Designing a nanobody against an XRE family transcriptional regulator

A glutamate sat on one of the target's helices, offering its charged side chain and its backbone to an approaching nanobody. It belonged to an XRE family transcriptional regulator from Paracoccaceae, of which this sequence may be a single domain.

The target: MDGDLDDFDRRLGERLKALRTKRGLSLADVAAEIGVSYQQMQKYEAGQNSLSVKRMLRIADLLVVDPHVILKSVFRESCEDGLYRLQPFQRTGERHRILKAYFSLPEDIRLAVWHLVEEVHGQMNRKP

The starting nanobody: QVQLQESGGGLEQAGDSLRLSCAASGLTIRDYSMGWFRQAPGKEREFVAYINRKGNLTYYTNSVKGRFTISRDNAKNTVYLQMNSLKPEDTAVYYCARKPPGGFLSELSSYDYWGQGTQVTVSS

Here is the predicted structure of the unmutated complex.
Amino acid sequence: MDGDLDDFDRRLGERLKALRTKRGLSLADVAAEIGVSYQQMQKYEAGQNSLSVKRMLRIADLLVVDPHVILKSVFRESCEDGLYRLQPFQRTGERHRILKAYFSLPEDIRLAVWHLVEEVHGQMNRKP
Amino acid sequence: QVQLQESGGGLEQAGDSLRLSCAASGLTIRDYSMGWFRQAPGKEREFVAYINRKGNLTYYTNSVKGRFTISRDNAKNTVYLQMNSLKPEDTAVYYCARKPPGGFLSELSSYDYWGQGTQVTVSS
């Protein structure tokens, strides 16, 4: 509903602004080339309008940047390898709170917690 | 009546320079981005260079970067391609094209008007 996904447009806009200004291009220059109004481009950079994938790709093409580089700068992968998920920067939530608390425990207590979770759920590491 | 006309092609030796011109008549290019493309015998037409409407943004395909320079003179309704350090692999018909807003810089379908082409031949 709110939170990390609502911030995506703001972070994307900030990144696009940085890339545009690094190239020495005005808002008008970019707007003219991708076929949007100056005001619409201004709103994209301010995170006030959602940017379609097609328009993001056109902007990336104009700025000569890999779209994956733009996207990586506005999200991070899920932790611990085996699972990829979009994670907004500065995300706070159950996962973050759980991990922070878990790794703050003394090692012997952490192992006890791990054994409990493993017994209750049986997750992970399957023997495929 | 409406056309882009390339000129300046010819036969050159490797290492020589050549300047192509693309003049527009019956249409203005002042408010449009422009591109140069080339087509070698038996090959597909490929992107060479791009310049935006103000001339403050240019891009080149990797094989010509550092050797070719695209420029424009909006007062003369003309775009140029300065080709230095020519190589035999630069041999092709060179086309000038106009790009309306949107699309992608190196995609042929993003360009709405094309010239008839000028032959550039580079011998070793």

Every structure and binding effect described here was calculated, and none was measured. Residues are numbered sequentially along each chain, not by an antibody scheme.

That glutamate was the target's Glu33. At the start, it hydrogen bonded to the binder's Ser33 in CDR1, Tyr50 in CDR2 and Gly102 in CDR3. CDR2 also reached the target's Asp29 and a greasy patch of Leu25, Leu62 and Val64, while CDR3 lay against the target's Leu57, Arg58 and Asp61. Each variant carried swaps in the binder and was compared with the incumbent, the best design up to then.

1. We begin in CDR3 with Gly102 to Gln, which was predicted to be harmful. The glycine had made a backbone-to-backbone hydrogen bond with the target's Glu33, and the variant could not be placed reliably. Perhaps so close an approach left little room for a side chain.

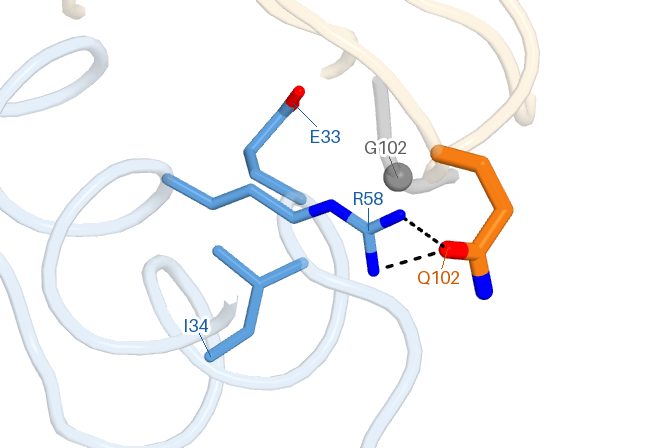
Gly102 to Gln near the target's Glu33, Ile34 and Arg58, with the old side chain in gray, the new in orange and target residues in blue. Only one of the repeated predictions is pictured each time, with dashes for its possible hydrogen bonds; the text goes by what most predictions agree on, which may be fewer bonds.

2. With Gly102 to Met and Phe104 to Asp together, computed binding went down sharply. No dependable pose emerged. Besides altering the glycine, this variant replaced a ring that had rested on the target's Leu57, Arg58 and Asp61 with an acid that might repel Asp61. Either swap could have been responsible.

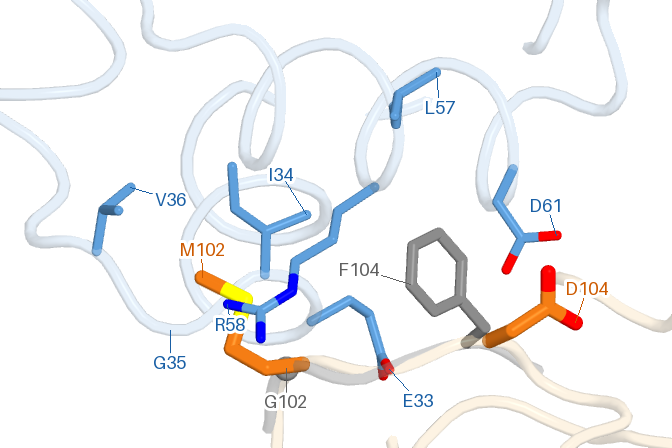
Gly102 to Met and Phe104 to Asp, overlaid on the earlier pose, with the target's Glu33, Leu57, Arg58 and Asp61.

3. Ser33 to Val, in CDR1, was predicted to be strongly deleterious. The serine had hydrogen bonded to the target's Glu33, which valine's side chain cannot do, and the binder's position became uncertain. The carboxylate apparently favored a polar partner here.

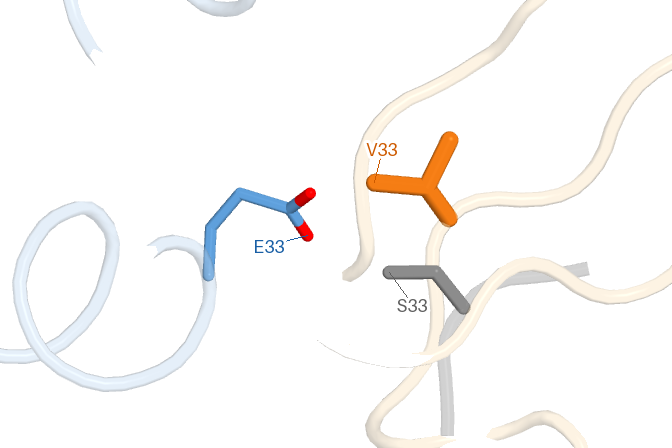
Ser33 to Val beside the target's Glu33.

4. A variant combining Arg53 to His with Phe104 to His was expected to be a much weaker binder. The arginine, in CDR2, had leaned on the target's Ala32, and the phenylalanine had covered the surface around its Asp61. Histidine is shorter than one and more polar than the other, but without a trustworthy pose neither explanation could be checked.

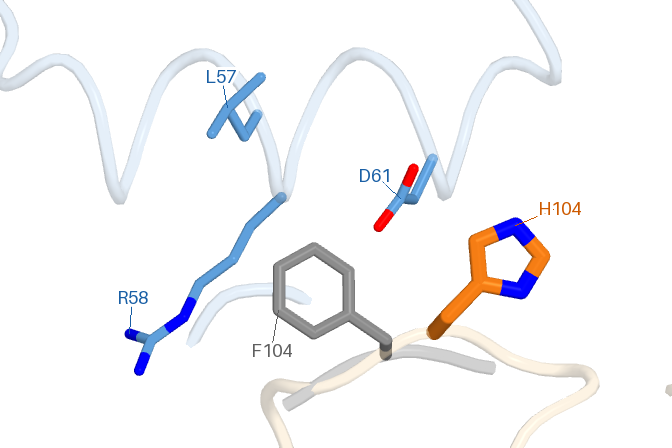
Phe104 to His with the target's Leu57, Arg58 and Asp61.

5. Next came Lys54 to Arg and Tyr59 to Pro, both in CDR2, and the modelled interaction got stronger. Arginine kept the lysine's salt bridge to the target's Asp29. Proline still touched the target's Val64, but gave up the tyrosine's packing and hydrogen bond with Leu62. These contacts did not explain the gain. Both swaps entered the incumbent.

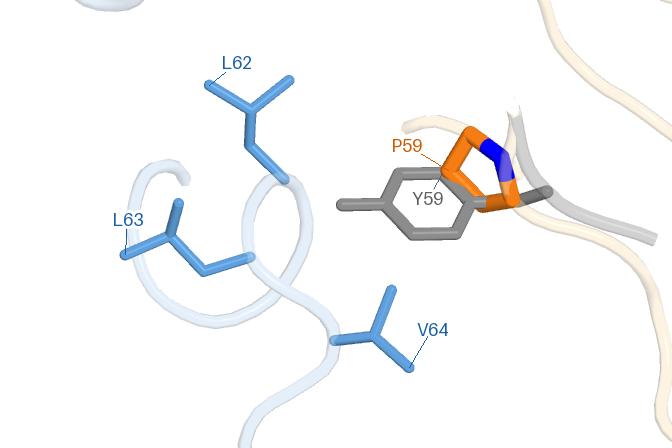
Tyr59 to Pro beside the target's Leu62, Leu63 and Val64.

6. Gly103 to Gln, in CDR3, sent computed binding down. The glycine had only grazed the target's Arg58, and glutamine merely brushed Arg58 and Glu33. The binder's Gly102 even gained a backbone hydrogen bond to Arg58, so the cost may have lain in the loop's shape, since glycine permits bends that other residues resist.

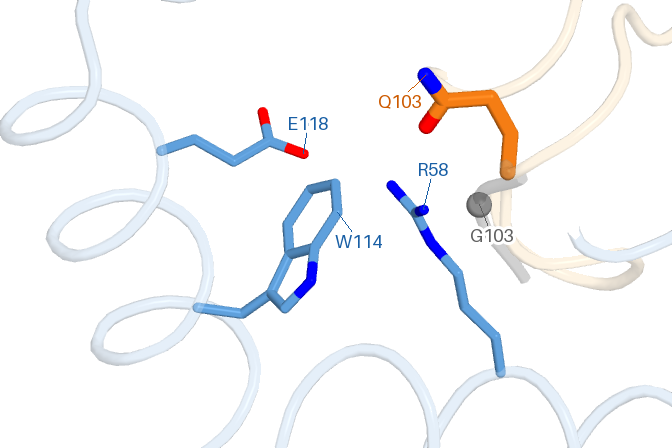
Gly103 to Gln with the target's Arg58, Trp114 and Glu118, the old binder overlaid on the new pose.

7. Pairing Gly103 to Leu with Leu105 to Arg was predicted to be harmful. The new Leu103 scarcely reached the target's Glu33, and Gly102 again bonded to its Arg58. Arg105 kept a backbone hydrogen bond to the target's Asp61 and added a salt bridge and a bond to that residue's backbone, but lost the leucine's packing on Asp61 and Leu62. The added polar contacts evidently did not cover the pair's costs.

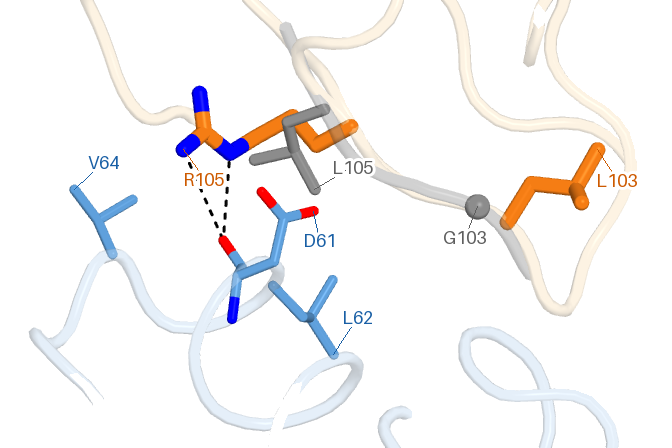
Leu105 to Arg and Gly103 to Leu with the target's Asp61, Leu62 and Val64, the old binder overlaid on the new pose.

8. Leu57 to Met, in CDR2, together with Leu105 to Arg, was predicted to be roughly neutral. Methionine stayed on the target's Leu25 and traded Leu62 for Leu63. Arg105 again formed a salt bridge with the target's Asp61, this time packing on it too, and the binder's Arg53 gained a backbone hydrogen bond to Glu33. The comparison hinted that losing Gly103 had hurt the previous variant. The incumbent stayed.

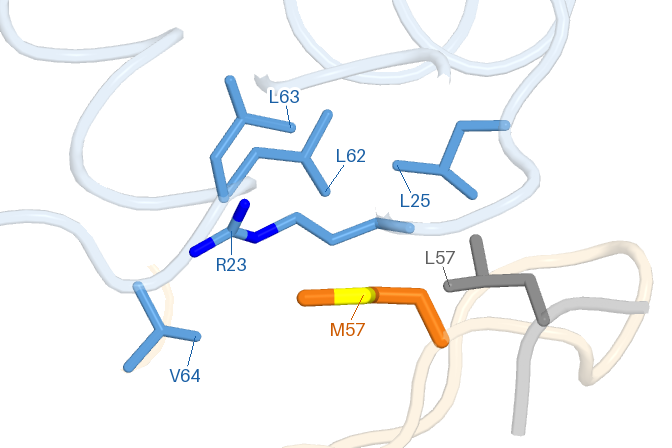
Leu57 to Met among the target's Arg23, Leu25, Leu62, Leu63 and Val64.

9. Leu57 to Tyr with Phe104 to Met was predicted to be beneficial. Tyrosine kept the leucine's contacts with the target's Leu25 and Leu62, extended to Arg23, and hydrogen bonded to the backbone of Leu62. Methionine held the target's Leu57 and Asp61 but let go of Arg58, while the binder's Arg53 gained a backbone bond to Glu33. Tyrosine's blend of packing and polarity was a plausible cause, though the swaps were not separated. Both were carried forward.

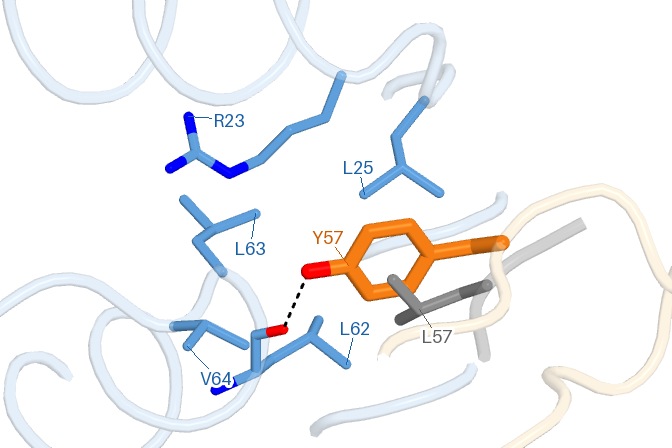
Leu57 to Tyr among the target's Arg23, Leu25, Leu62, Leu63 and Val64.

10. With Ser33 to Leu and Tyr50 to Asn, the modelled interaction got weaker. Both original residues had hydrogen bonded to the target's Glu33; now leucine only packed against it, and asparagine made no lasting contact. The binder's Asn52 lost its packing on Glu33, and Arg53 lost hydrogen bonds to Ala32 and Glu33. A new bond from the binder's Asn56 to the backbone of the target's Gly24 apparently could not compensate.

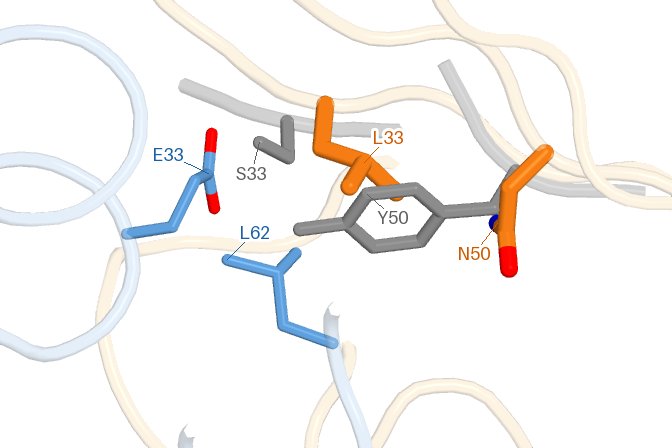
Ser33 to Leu and Tyr50 to Asn with the target's Glu33 and Leu62.

11. Tyr57 to Val, on its own, was predicted to be very harmful. The tyrosine had spanned the target's Arg23, Leu25 and Leu62, and without it no convincing pose was found. Leucine and methionine had served here without a hydroxyl, so valine probably lacked reach or had the wrong shape.

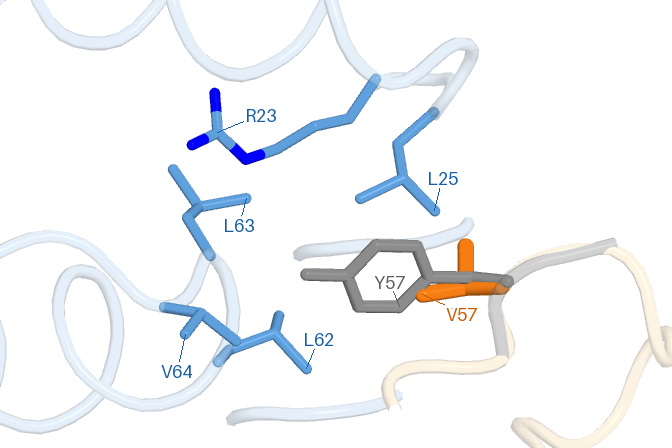
Tyr57 to Val, overlaid on the earlier pose, with the target's Arg23, Leu25 and Leu62.

12. Computed binding went down steeply for Arg53 to Phe with Tyr57 to Phe. In the incumbent, Arg53 formed a salt bridge with the target's Glu33 and a hydrogen bond to the backbone of Ala32, while Tyr57 bonded to the backbone of Leu62. Phenylalanine's side chain can do none of this. The variant's placement was unreliable, and the two losses could not be weighed separately.

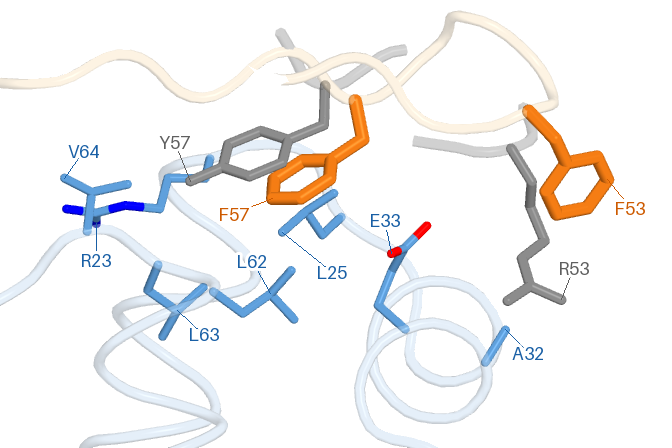
Tyr57 to Phe and Arg53 to Phe with the target's Leu25, Ala32, Glu33 and Leu62.

13. Arg54 to Lys, a return to the starting residue, was expected to give a weaker binder. Lysine kept the salt bridge to the target's Asp29 and also packed against it. Next door, however, the binder's Arg53 lost its bond to the Ala32 backbone and its salt bridge with Glu33. Arginine at position 54 may therefore have helped hold its neighbor in place.

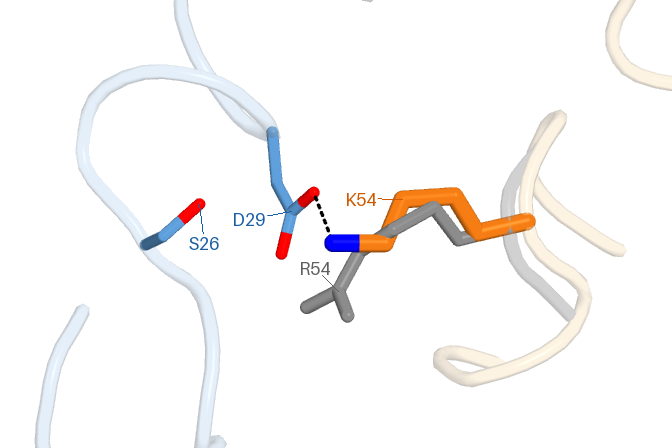
Arg54 to Lys near the target's Ser26 and Asp29.

14. Tyr50 to His and Asn52 to Gln, both in CDR2, were together predicted to be highly deleterious. Histidine did not maintain the tyrosine's contact with the target's Glu33, and position 52 moved from Glu33 to Asp29. The binder's Arg53 lost its hold on Ala32 and its backbone bond to Glu33. New links formed from the binder's Asn56, Lys99 and Ser106 to the target's Gly24, Glu33 and Asp61, respectively, but seemed poor substitutes.

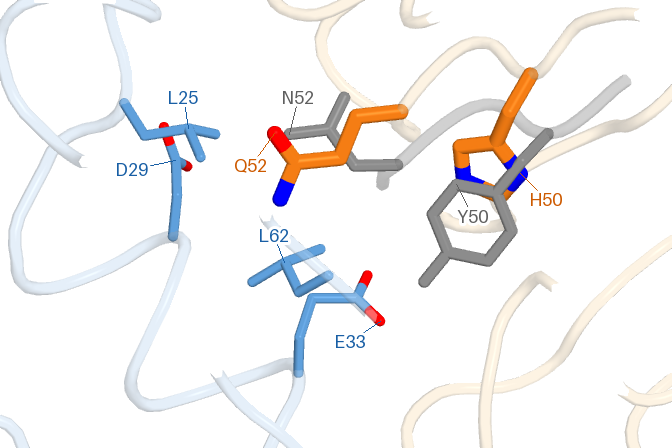
Asn52 to Gln and Tyr50 to His with the target's Leu25, Asp29, Glu33 and Leu62.

15. For Tyr50 to Trp, computed binding went up. The hydrogen bond to the target's Glu33 disappeared, but the larger ring packed against both Glu33 and Leu62. Since the smaller asparagine and histidine had lost touch with the target, filling this space seemed to matter more than that bond. This variant became the incumbent.

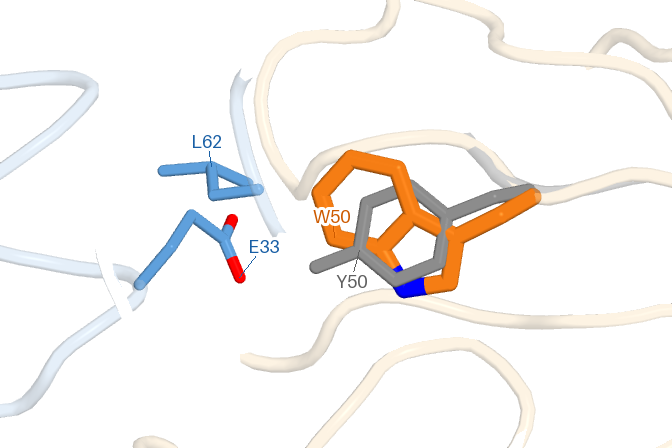
Tyr50 to Trp with the target's Glu33 and Leu62.

16. Arg54 to Glu made the modelled interaction much weaker. A salt bridge with the target's Asp29 gave way to negative charges side by side, and the binder's Arg53 lost its backbone bond to Glu33. Repulsion was the likely reason.

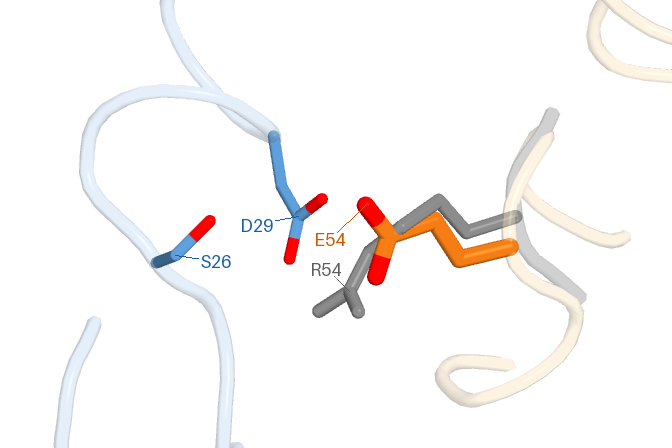
Arg54 to Glu near the target's Ser26 and Asp29.

17. Tyr57 to Gly with Pro101 to Asp was expected to make a far weaker binder. Glycine only skimmed the target's Arg23, Gly24 and Leu25, losing the ring's packing and its bonds to the Leu62 and Leu63 backbone. In CDR3, aspartate put a negative charge near the target's Glu33, which proline had hardly touched. The binder shifted: its Phe47, Trp50 and Asn52 found new contacts, but Ser33 released Glu33 and Arg53 left Ala32. Both swaps plausibly contributed.

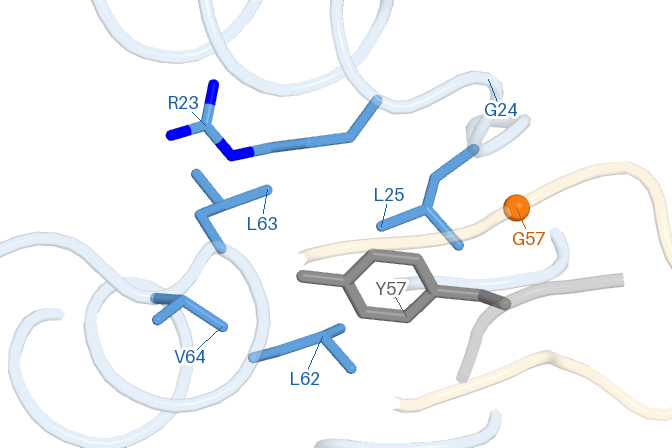
Tyr57 to Gly among the target's Arg23, Gly24, Leu25, Leu62, Leu63 and Val64.

The best design overall was variant 15, carrying Tyr50 to Trp, Lys54 to Arg, Leu57 to Tyr, Tyr59 to Pro and Phe104 to Met. It was expected to be a much stronger binder than the start, with moderate confidence in its modelled interface.

The final sequence: QVQLQESGGGLEQAGDSLRLSCAASGLTIRDYSMGWFRQAPGKEREFVAWINRRGNYTPYTNSVKGRFTISRDNAKNTVYLQMNSLKPEDTAVYYCARKPPGGMLSELSSYDYWGQGTQVTVSS

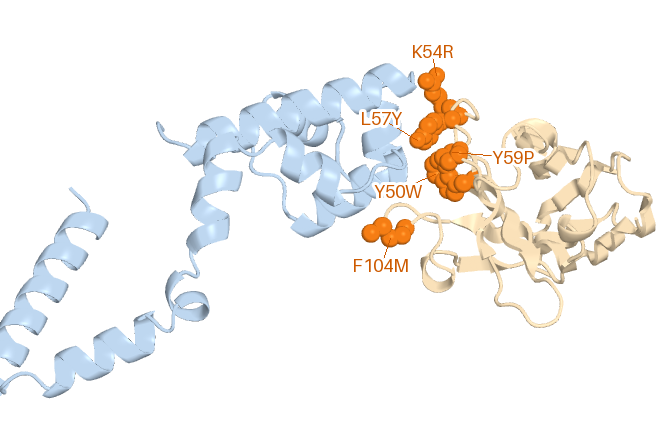
The final complex, with the target in pale blue, the binder in pale orange and side chains that differ from the start as orange spheres.

So what did this target want? Around its Glu33, the predictions favored a small hydrogen bond donor at binder position 33, a large aromatic at 50, and glycine at 102 for the backbone contact. Asn52 and Arg53 completed that cluster, though neither was changed alone. Facing the target's Asp29, they favored a positive charge at 54, arginine over lysine, with Asn56 adding a hydrogen bond.

On the target's Leu25 and Leu62, the favored design placed tyrosine at 57, long enough to pack and able to bond to exposed backbone, with Pro59 against Val64. Near the target's Asp61, it used nonpolar side chains at 104 and 105 and kept Gly103. The predictions argued against short residues at 57, nonpolar ones at 33, replacing either of those CDR3 glycines, and acids facing this site's carboxylates.